# Designing a minibinder against RidA, one mutation at a time

The target is the bacterial enamine deaminase RidA.

Target sequence: MHFKRVFSDSPWEEKVAYCRAIKVGKHIYVSGTTSLKDGKVYAPDDGYEQAKRCFEIIRESLQEFGTDVHCIVRTRMFVTDIKRWEEYSRAHHAVFKDNPPVTTMVEVQSLIDPQMLIEIEVEALVE

Starting binder, 91 residues: GTIEAKIVRIGVGDKLPLQYDLDEEEDFEEMKAILEEAMRKGLPRVRLHLVYKEGGEVKVESIRFKKAEDYDKYRIEIDRKNRAVRARKNN

In silico complex, binder last:
């Protein structure tokens, strides 16, 4: 079984032993993704912009495997304030309105940085 | 010293680094084609990560080629017989 892995130069990937995304057969799994730009949290108090940024990063990983967000079949969104669900949902809708995946959104106590409002993981299936 | 890696990650330009297992022939050939072109042309914005073992530990040497002159800082050899990349910092 051949595994193809994408990395992002994050020091966490080496320290924790994980990759940005992995493909095995037709299945692609993308690690939990937070709103980072140039090593810093992007848009620290804007749930829509953070979710949008997460999907931009996820898209980059999928493009390394020759696909795009339309092949995403599952999203999981871990948020720090569920009452702000409309912000995250607007970003999700913008990406998936024509290709809706199955989805989960749940509140968690915290993410690795207090400025992070959302973390997104996805699974994709390709031809 | 000289690093010898059988796991290599390469990202060119805006592309994220993709990992190659050099014991897999298809991976070796893809890696070789990319790295040889980068070295020959002195391509900018290339990130090379050499994953190797030293003293029983897995280590990663990260080399960033931002401009053509950066390629002169390292001696990089692609060993087809052993399916490995060897690198050392010049001087």
């Amino acid at each position: 079984m051949h595994f193809k892995r994408v990395f992002s130069d994050s020091p966490w990937e080496e320290k924790v032993a994980y990759c940005r995304a992995i493909k095995v057969g037709k299945h692609i799994y993308v690690s939990g993704t937070t709103s980072l730009k140039d090593g810093k949290v992007y848009a620290p108090d804007d749930g829509y912009e953070q979710a949008k940024r997460c999907f931009e990063i996820i898209r980059e990983s999928l493009q390394e495997f020759g696909t795009d967000v339309h092949c995403i079949v599952r999203t999981r969104m871990f948020v720090t304030d569920i009452k702000r669900w409309e912000e995250y949902s607007r970003a999700h809708h913008a990406v998936f309105k024509d290709n809706p995946p199955v989805t989960t959104m749940v509140e968690v106590q915290s993410l690795i940085d207090p400025q992070m409002l959302i973390e997104i993981e996805v699974e994709a299936l390709v031809e | 010293g000289t690093i010898e890696a059988k796991i290599v990650r390469i990202g060119v330009g805006d592309k994220l680094p993709l990992q190659y297992d050099l014991d897999e022939e298809e991976d070796f050939e893809e890696m070789k084609a990319i790295l040889e072109e980068a070295m020959r042309k002195g391509l900018p914005r290339v990130r090379l990560h050499l994953v190797y073992k030293e003293g029983g530990e897995v280590k990663v040497e990260s080399i960033r080629f931002k401009k053509a002159e950066d390629y002169d800082k390292y001696r990089i050899e692609i060993d087809r017989k052993n399916r490995a990349v060897r690198a050392r910092k010049n001087n």

Everything below, structures and binding outcomes alike, was computed; nothing was measured in an assay.

## Strands 2 to 5 and the loops between them

The first design combined R9Q in the binder's strand 2 with E24M in a loop. The starting binder had no dependable modelled pose, so nobody could say what R9 or E24 touched. The pair was predicted to reduce affinity for the target. Q9 and M24 had no trustworthy contacts either. Both mutations removed a charge, which may have mattered, but the model couldn't show where.

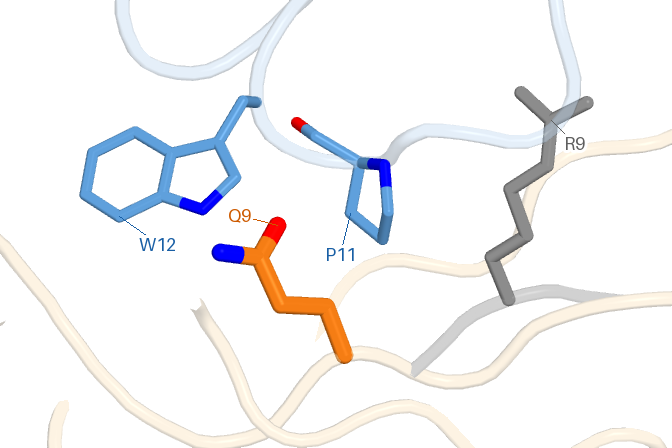
R9Q, with the old binder laid onto the new pose: old side chain gray, new one orange, target residues P11 and W12 blue. Throughout, dashed lines are the polar contacts of just the one model drawn; the text goes by what most predictions agree on, which may be fewer bonds.

Next, again from the starting binder, came L18F and Q19V, neighbors in strand 3. What L18 and Q19 touched was equally unclear. The predicted consequence of L18F plus Q19V was weakened binding, so the start remained the current lead. The pose stayed unreliable, and the contacts offered no explanation.

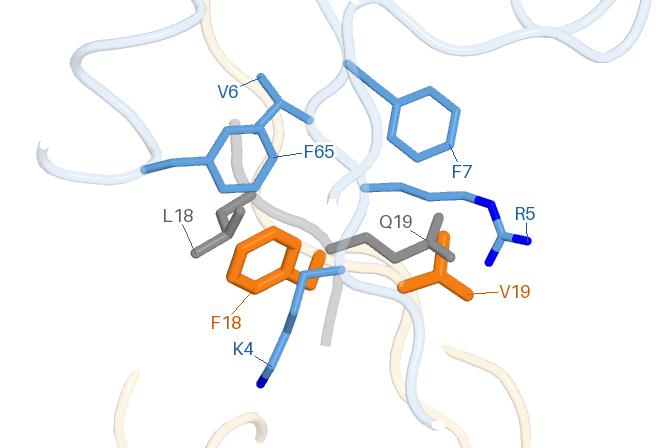
L18F and Q19V, with target residues K4, R5, V6, F7 and F65.

The third design changed two arginines, R47W in strand 4 and R64H in strand 5. Neither arginine had a contact that could be trusted. With both changes, the binder was expected to bind the target less avidly, and the lead stood. W47 and H64 couldn't be placed with confidence. Losing positive charge is a possible reason, since the target has several acidic residues.

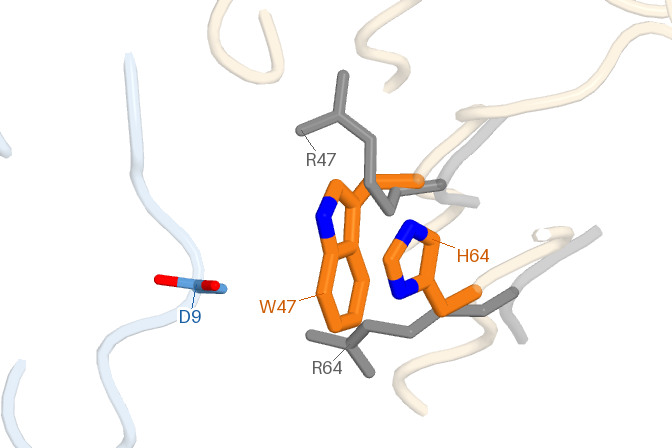
R47W and R64H, with target residue D9.

Q19R and R64V followed, moving an arginine into strand 3 and taking one out of strand 5. The old contacts were still unknown. In silico, this variant's affinity declined relative to the running best, which was still the starting binder. No firm pose emerged for R19 or V64, so the two effects couldn't be separated.

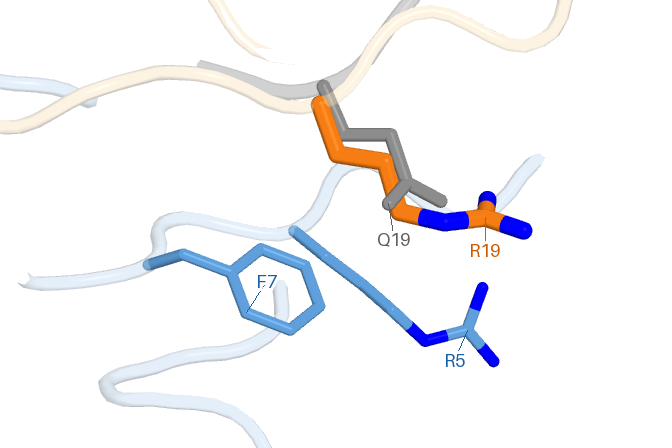
Q19R, with target residues R5 and F7.

L16I and L18I came next, one in the loop before strand 3 and one in the strand itself. Neither leucine had a settled partner on the target. The double substitution was predicted to reduce affinity, and it was dropped. Isoleucine is as greasy as leucine but branches closer to the backbone, so shape may have counted here; the uncertain pose couldn't confirm it.

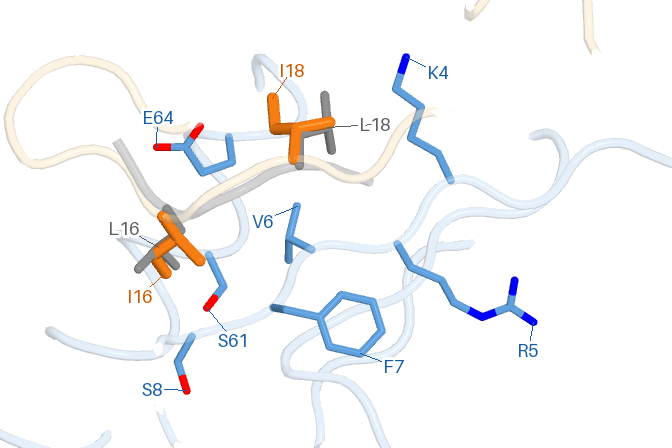
L16I and L18I, with target residues K4, R5, V6, F7, S8, S61 and E64.

Another design paired R9I in strand 2 with L18Q in strand 3, swapping a charged residue for a greasy one and a greasy one for a polar one. The lead still gave no reliable contacts for either. The predicted consequence was weakened binding. I9 and Q18 had no dependable pose, so the reason stayed open.

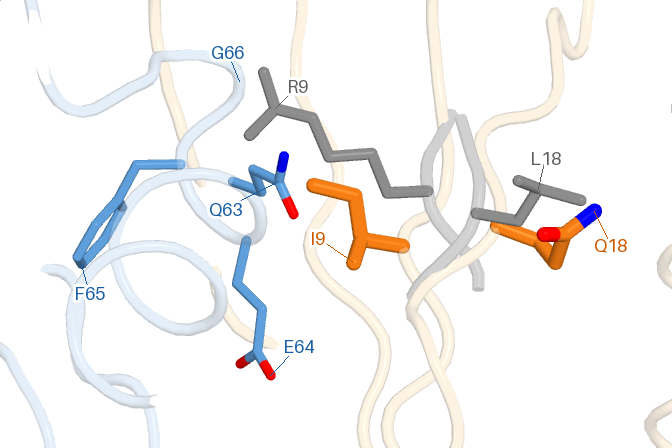
L18Q and R9I, with the old binder laid onto the new pose and target residues Q63, E64, F65 and G66.

Q19L in strand 3 was then combined with H49R in strand 4. Contacts for Q19 and H49 were unknown. With these two, the binder was modelled to bind the target less avidly, and the starting binder was kept. Neither new side chain could be placed reliably, so the loss couldn't be assigned to one of them.

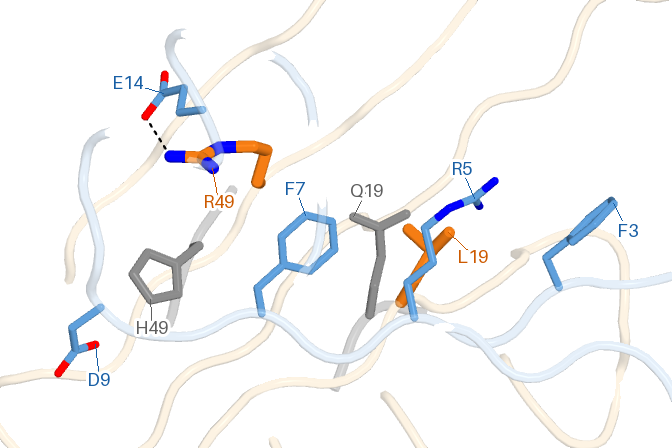
Q19L and H49R, with target residues F3, R5, F7, D9 and E14.

## Helix 1 and the start of strand 3

E29A was tested alone, trimming an acidic side chain in helix 1 to a methyl group. E29 had no known contact. In silico, the variant's affinity was on par with the running best, so there was no case for carrying it forward. A29 had no confident contact either, and E29 probably contributed little.

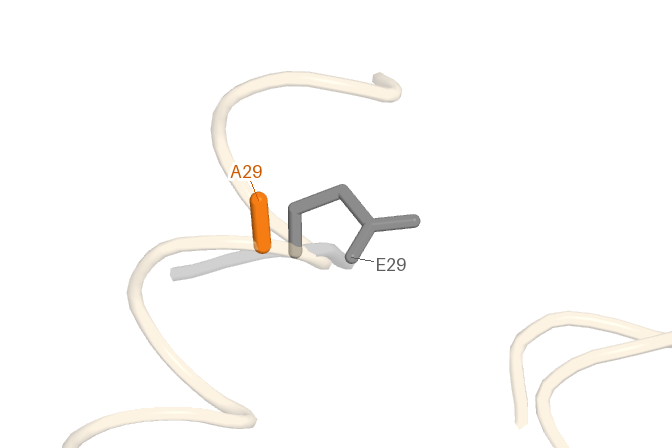
E29A, with no target residue close enough to be drawn.

The next design held R9Y in strand 2 and P17V at the start of strand 3. Neither old residue had a dependable contact. The pair was predicted to reduce affinity for the target, leaving the starting binder in the lead. Y9 and V17 gave no clear pose, so the contacts didn't say why.

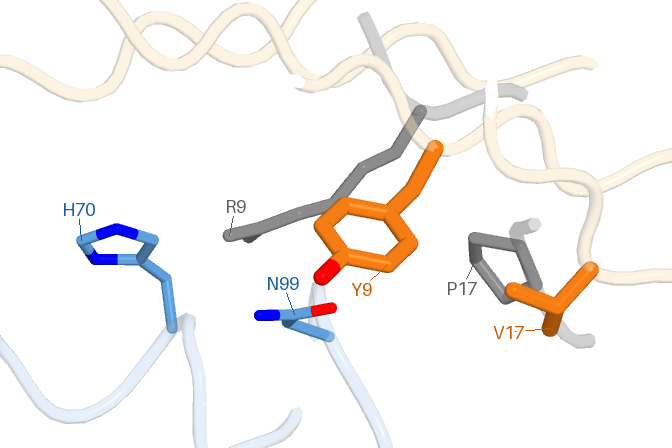
P17V and R9Y, with the old binder laid onto the new pose and target residues H70 and N99.

P17Y then went in by itself, at the same strand 3 position. As before, P17 had no contact worth trusting. The predicted consequence of P17Y was much stronger binding, and it became the current lead. The model now had a clear interface: Y17 paired backbone to backbone with the target's F7, packed against F7, S8 and D9, and hydrogen-bonded to D9. Tyrosine offers both an aromatic ring and a polar hydroxyl, which likely suits a spot where a greasy residue sits beside an acid.

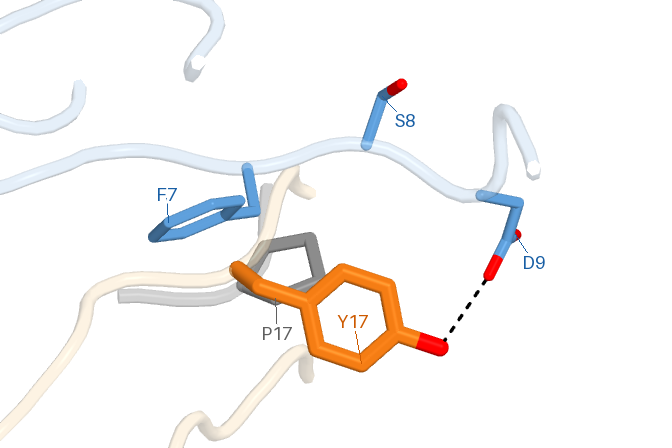
P17Y, with target residues F7, S8 and D9.

## Strand 4 and the loops around strand 3

Building on P17Y, the next design carried L18F in strand 3 and R47V in strand 4. In the lead, L18 packed against the target's K4 and F65, while R47 formed a salt bridge with its D9. With both mutations, the binder was expected to bind the target far less avidly, so P17Y stayed in front. F18 actually reached more of the target (K4, V6, E64 and F65), and the binder's E30 gained a salt bridge with K4, but V47 had no lasting contact. The lost charge pair with D9 is a plausible cause, though L18F can't be cleared.

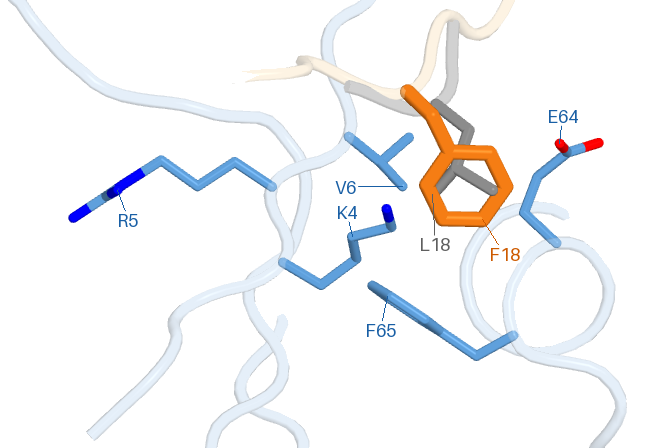
L18F, with target residues K4, R5, V6, E64 and F65.

H49R returned, this time alone on the P17Y lead. H49 in strand 4 made only slight contact with the target's S8 and D9. In silico, the variant's affinity fell far below the running best, and the mutation was left out. The confident pose was gone. An arginine near an acid looks sensible on charge, so the contacts don't explain this result.

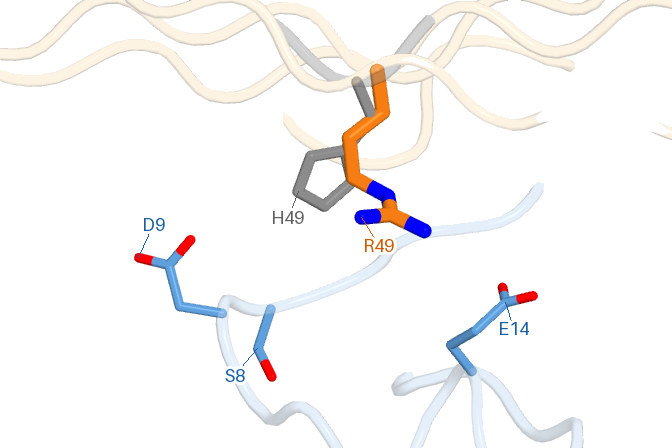
H49R, with the variant laid onto the earlier design's pose and target residues S8, D9 and E14.

The following design put L16M in the loop before strand 3 and E24H in the loop after it. L16 packed against the target's V6, S8, E60, S61 and E64; E24 packed against its H2. Together the substitutions were predicted to enhance affinity, and both joined P17Y in the lead. M16 kept V6, E60 and E64, and H24 stayed against H2. The contact pattern hadn't grown, so it doesn't explain the gain, and neither mutation can claim it alone.

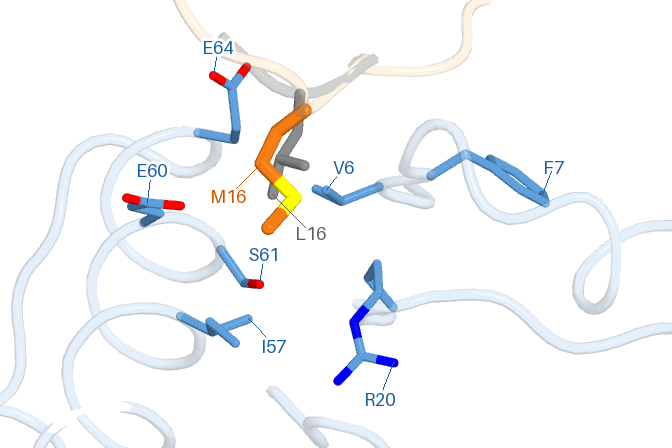
L16M, with target residues V6, F7, R20, I57, E60, S61 and E64.

K15H, next door to M16, was tried alone. K15 had no lasting contact with the target. The predicted consequence was preserved binding, and the lead didn't change. H15 lightly touched the target's F7, S8, D9 and E60, contacts that were probably too slight to matter.

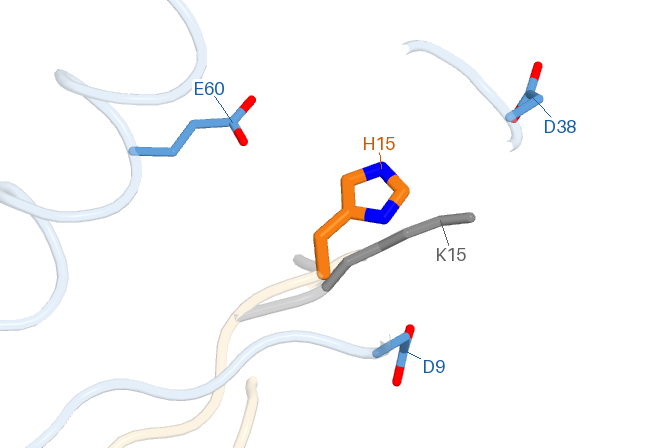
K15H, with target residues D9, D38 and E60.

M16A was then paired with D21W in strand 3. M16 packed against the target's V6, E60 and E64, while D21 only grazed H2. With the two together, the binder was modelled to bind the target far less avidly, so M16 and D21 stayed. The confident pose disappeared. Alanine is too small to replace methionine's packing, which may be part of the reason, but D21W changed at the same time.

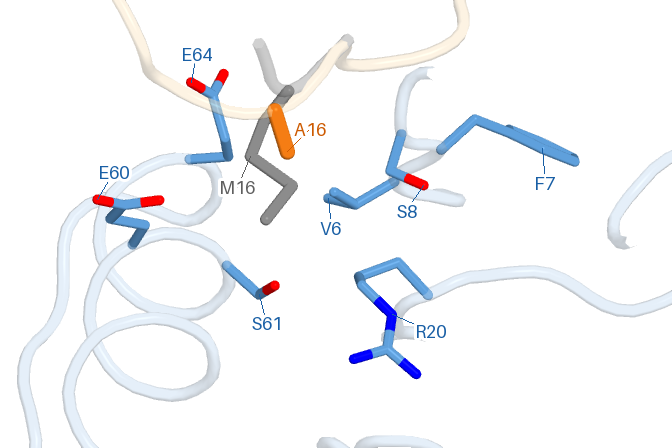
M16A, with target residues V6, F7, S8, R20, E60, S61 and E64.

## Strands 4, 5 and 7

H49Y in strand 4 was joined by V60L in strand 5. H49 made slight contact with the target's D9, and V60 packed against its E14. In silico, affinity dropped far below the running best, and neither mutation was kept. Y49 still only brushed D9, L60 had a looser hold on E14, and the binder's E30 gained a salt bridge with K4. The weaker packing at E14 may have contributed, but it hardly accounts for so large a drop.

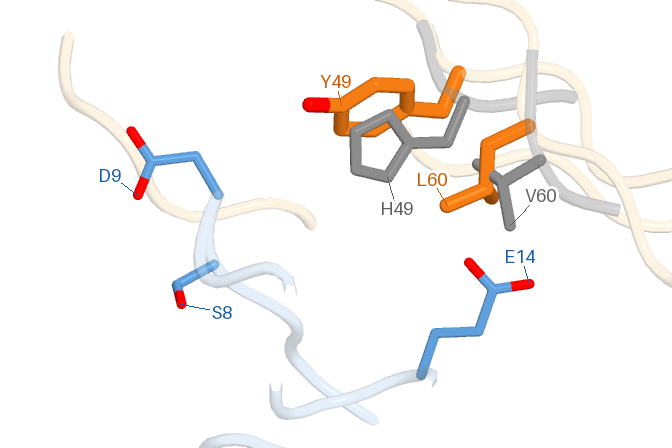
V60L and H49Y, with target residues S8, D9 and E14.

The last design brought H49R back with A84V in strand 7. H49 still touched D9 only lightly, and A84 had no lasting target contact. The pair was predicted to enhance affinity, and both mutations entered the lead. R49's side chain now hydrogen-bonded to the backbone of the target's S8 and formed a salt bridge with D9. V84 touched nothing steadily, and L18 lost its packing on F65. Opposite charges probably helped at D9, but H49R had failed in earlier backgrounds, so charge alone isn't enough.

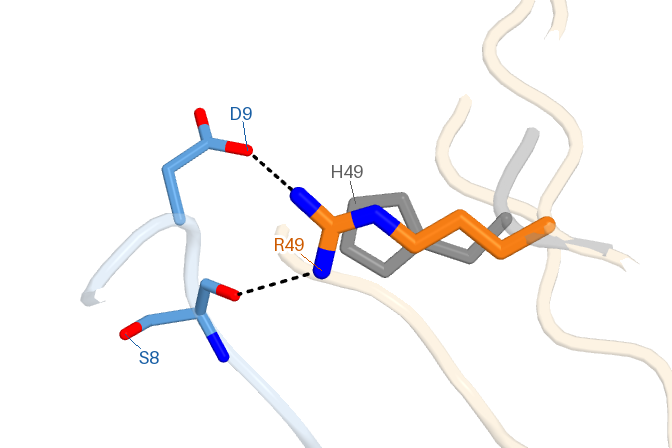
H49R, with target residues S8 and D9.

That made the overall best design the one carrying L16M, P17Y, E24H, H49R and A84V, predicted to bind far better than the start.

Final binder: GTIEAKIVRIGVGDKMYLQYDLDHEEDFEEMKAILEEAMRKGLPRVRLRLVYKEGGEVKVESIRFKKAEDYDKYRIEIDRKNRVVRARKNN

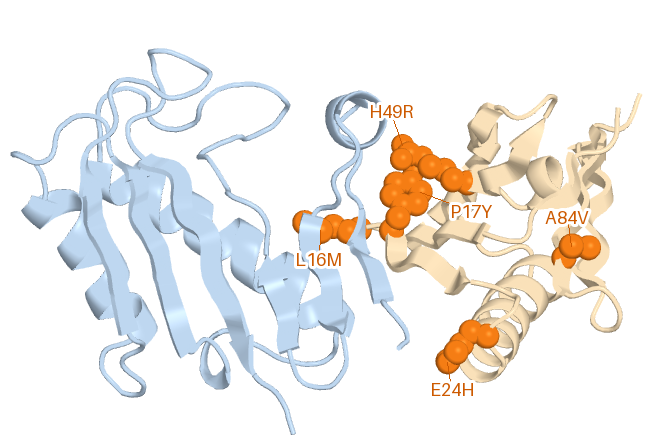
The whole final complex, with the target pale blue, the binder pale orange, and side chains that differ from the start as orange spheres.

## What this target wants from a binder

The modelled interface centers on the target's strand from K4 to F7 and the loop at S8 and D9. Binder strand 3 runs along it, with Y17 and Q19 pairing backbone to backbone with F7 and R5.

At position 17, the predictions favor tyrosine, the clearest lesson because P17Y was tested alone. Near D9 they favor positive charge: R49 and R64 both form salt bridges with it in the final model. Still, H49R paid off only in the last background, and whether the earlier loop changes or A84V made the difference is unknown.

At position 16, they favor a long, flexible, greasy side chain such as methionine, which packs by V6 and S61; alanine and isoleucine both did worse, though each arrived with another mutation. At 24, histidine beside H2 is acceptable and perhaps helpful. V60 against E14 is best left alone.

The predictions also advise against replacing R9, L18 or Q19. Every substitution tried there lost ground, but always in a pair, so the blame is shared. Positions 15 and 29 look tolerant, at least to the single changes tested.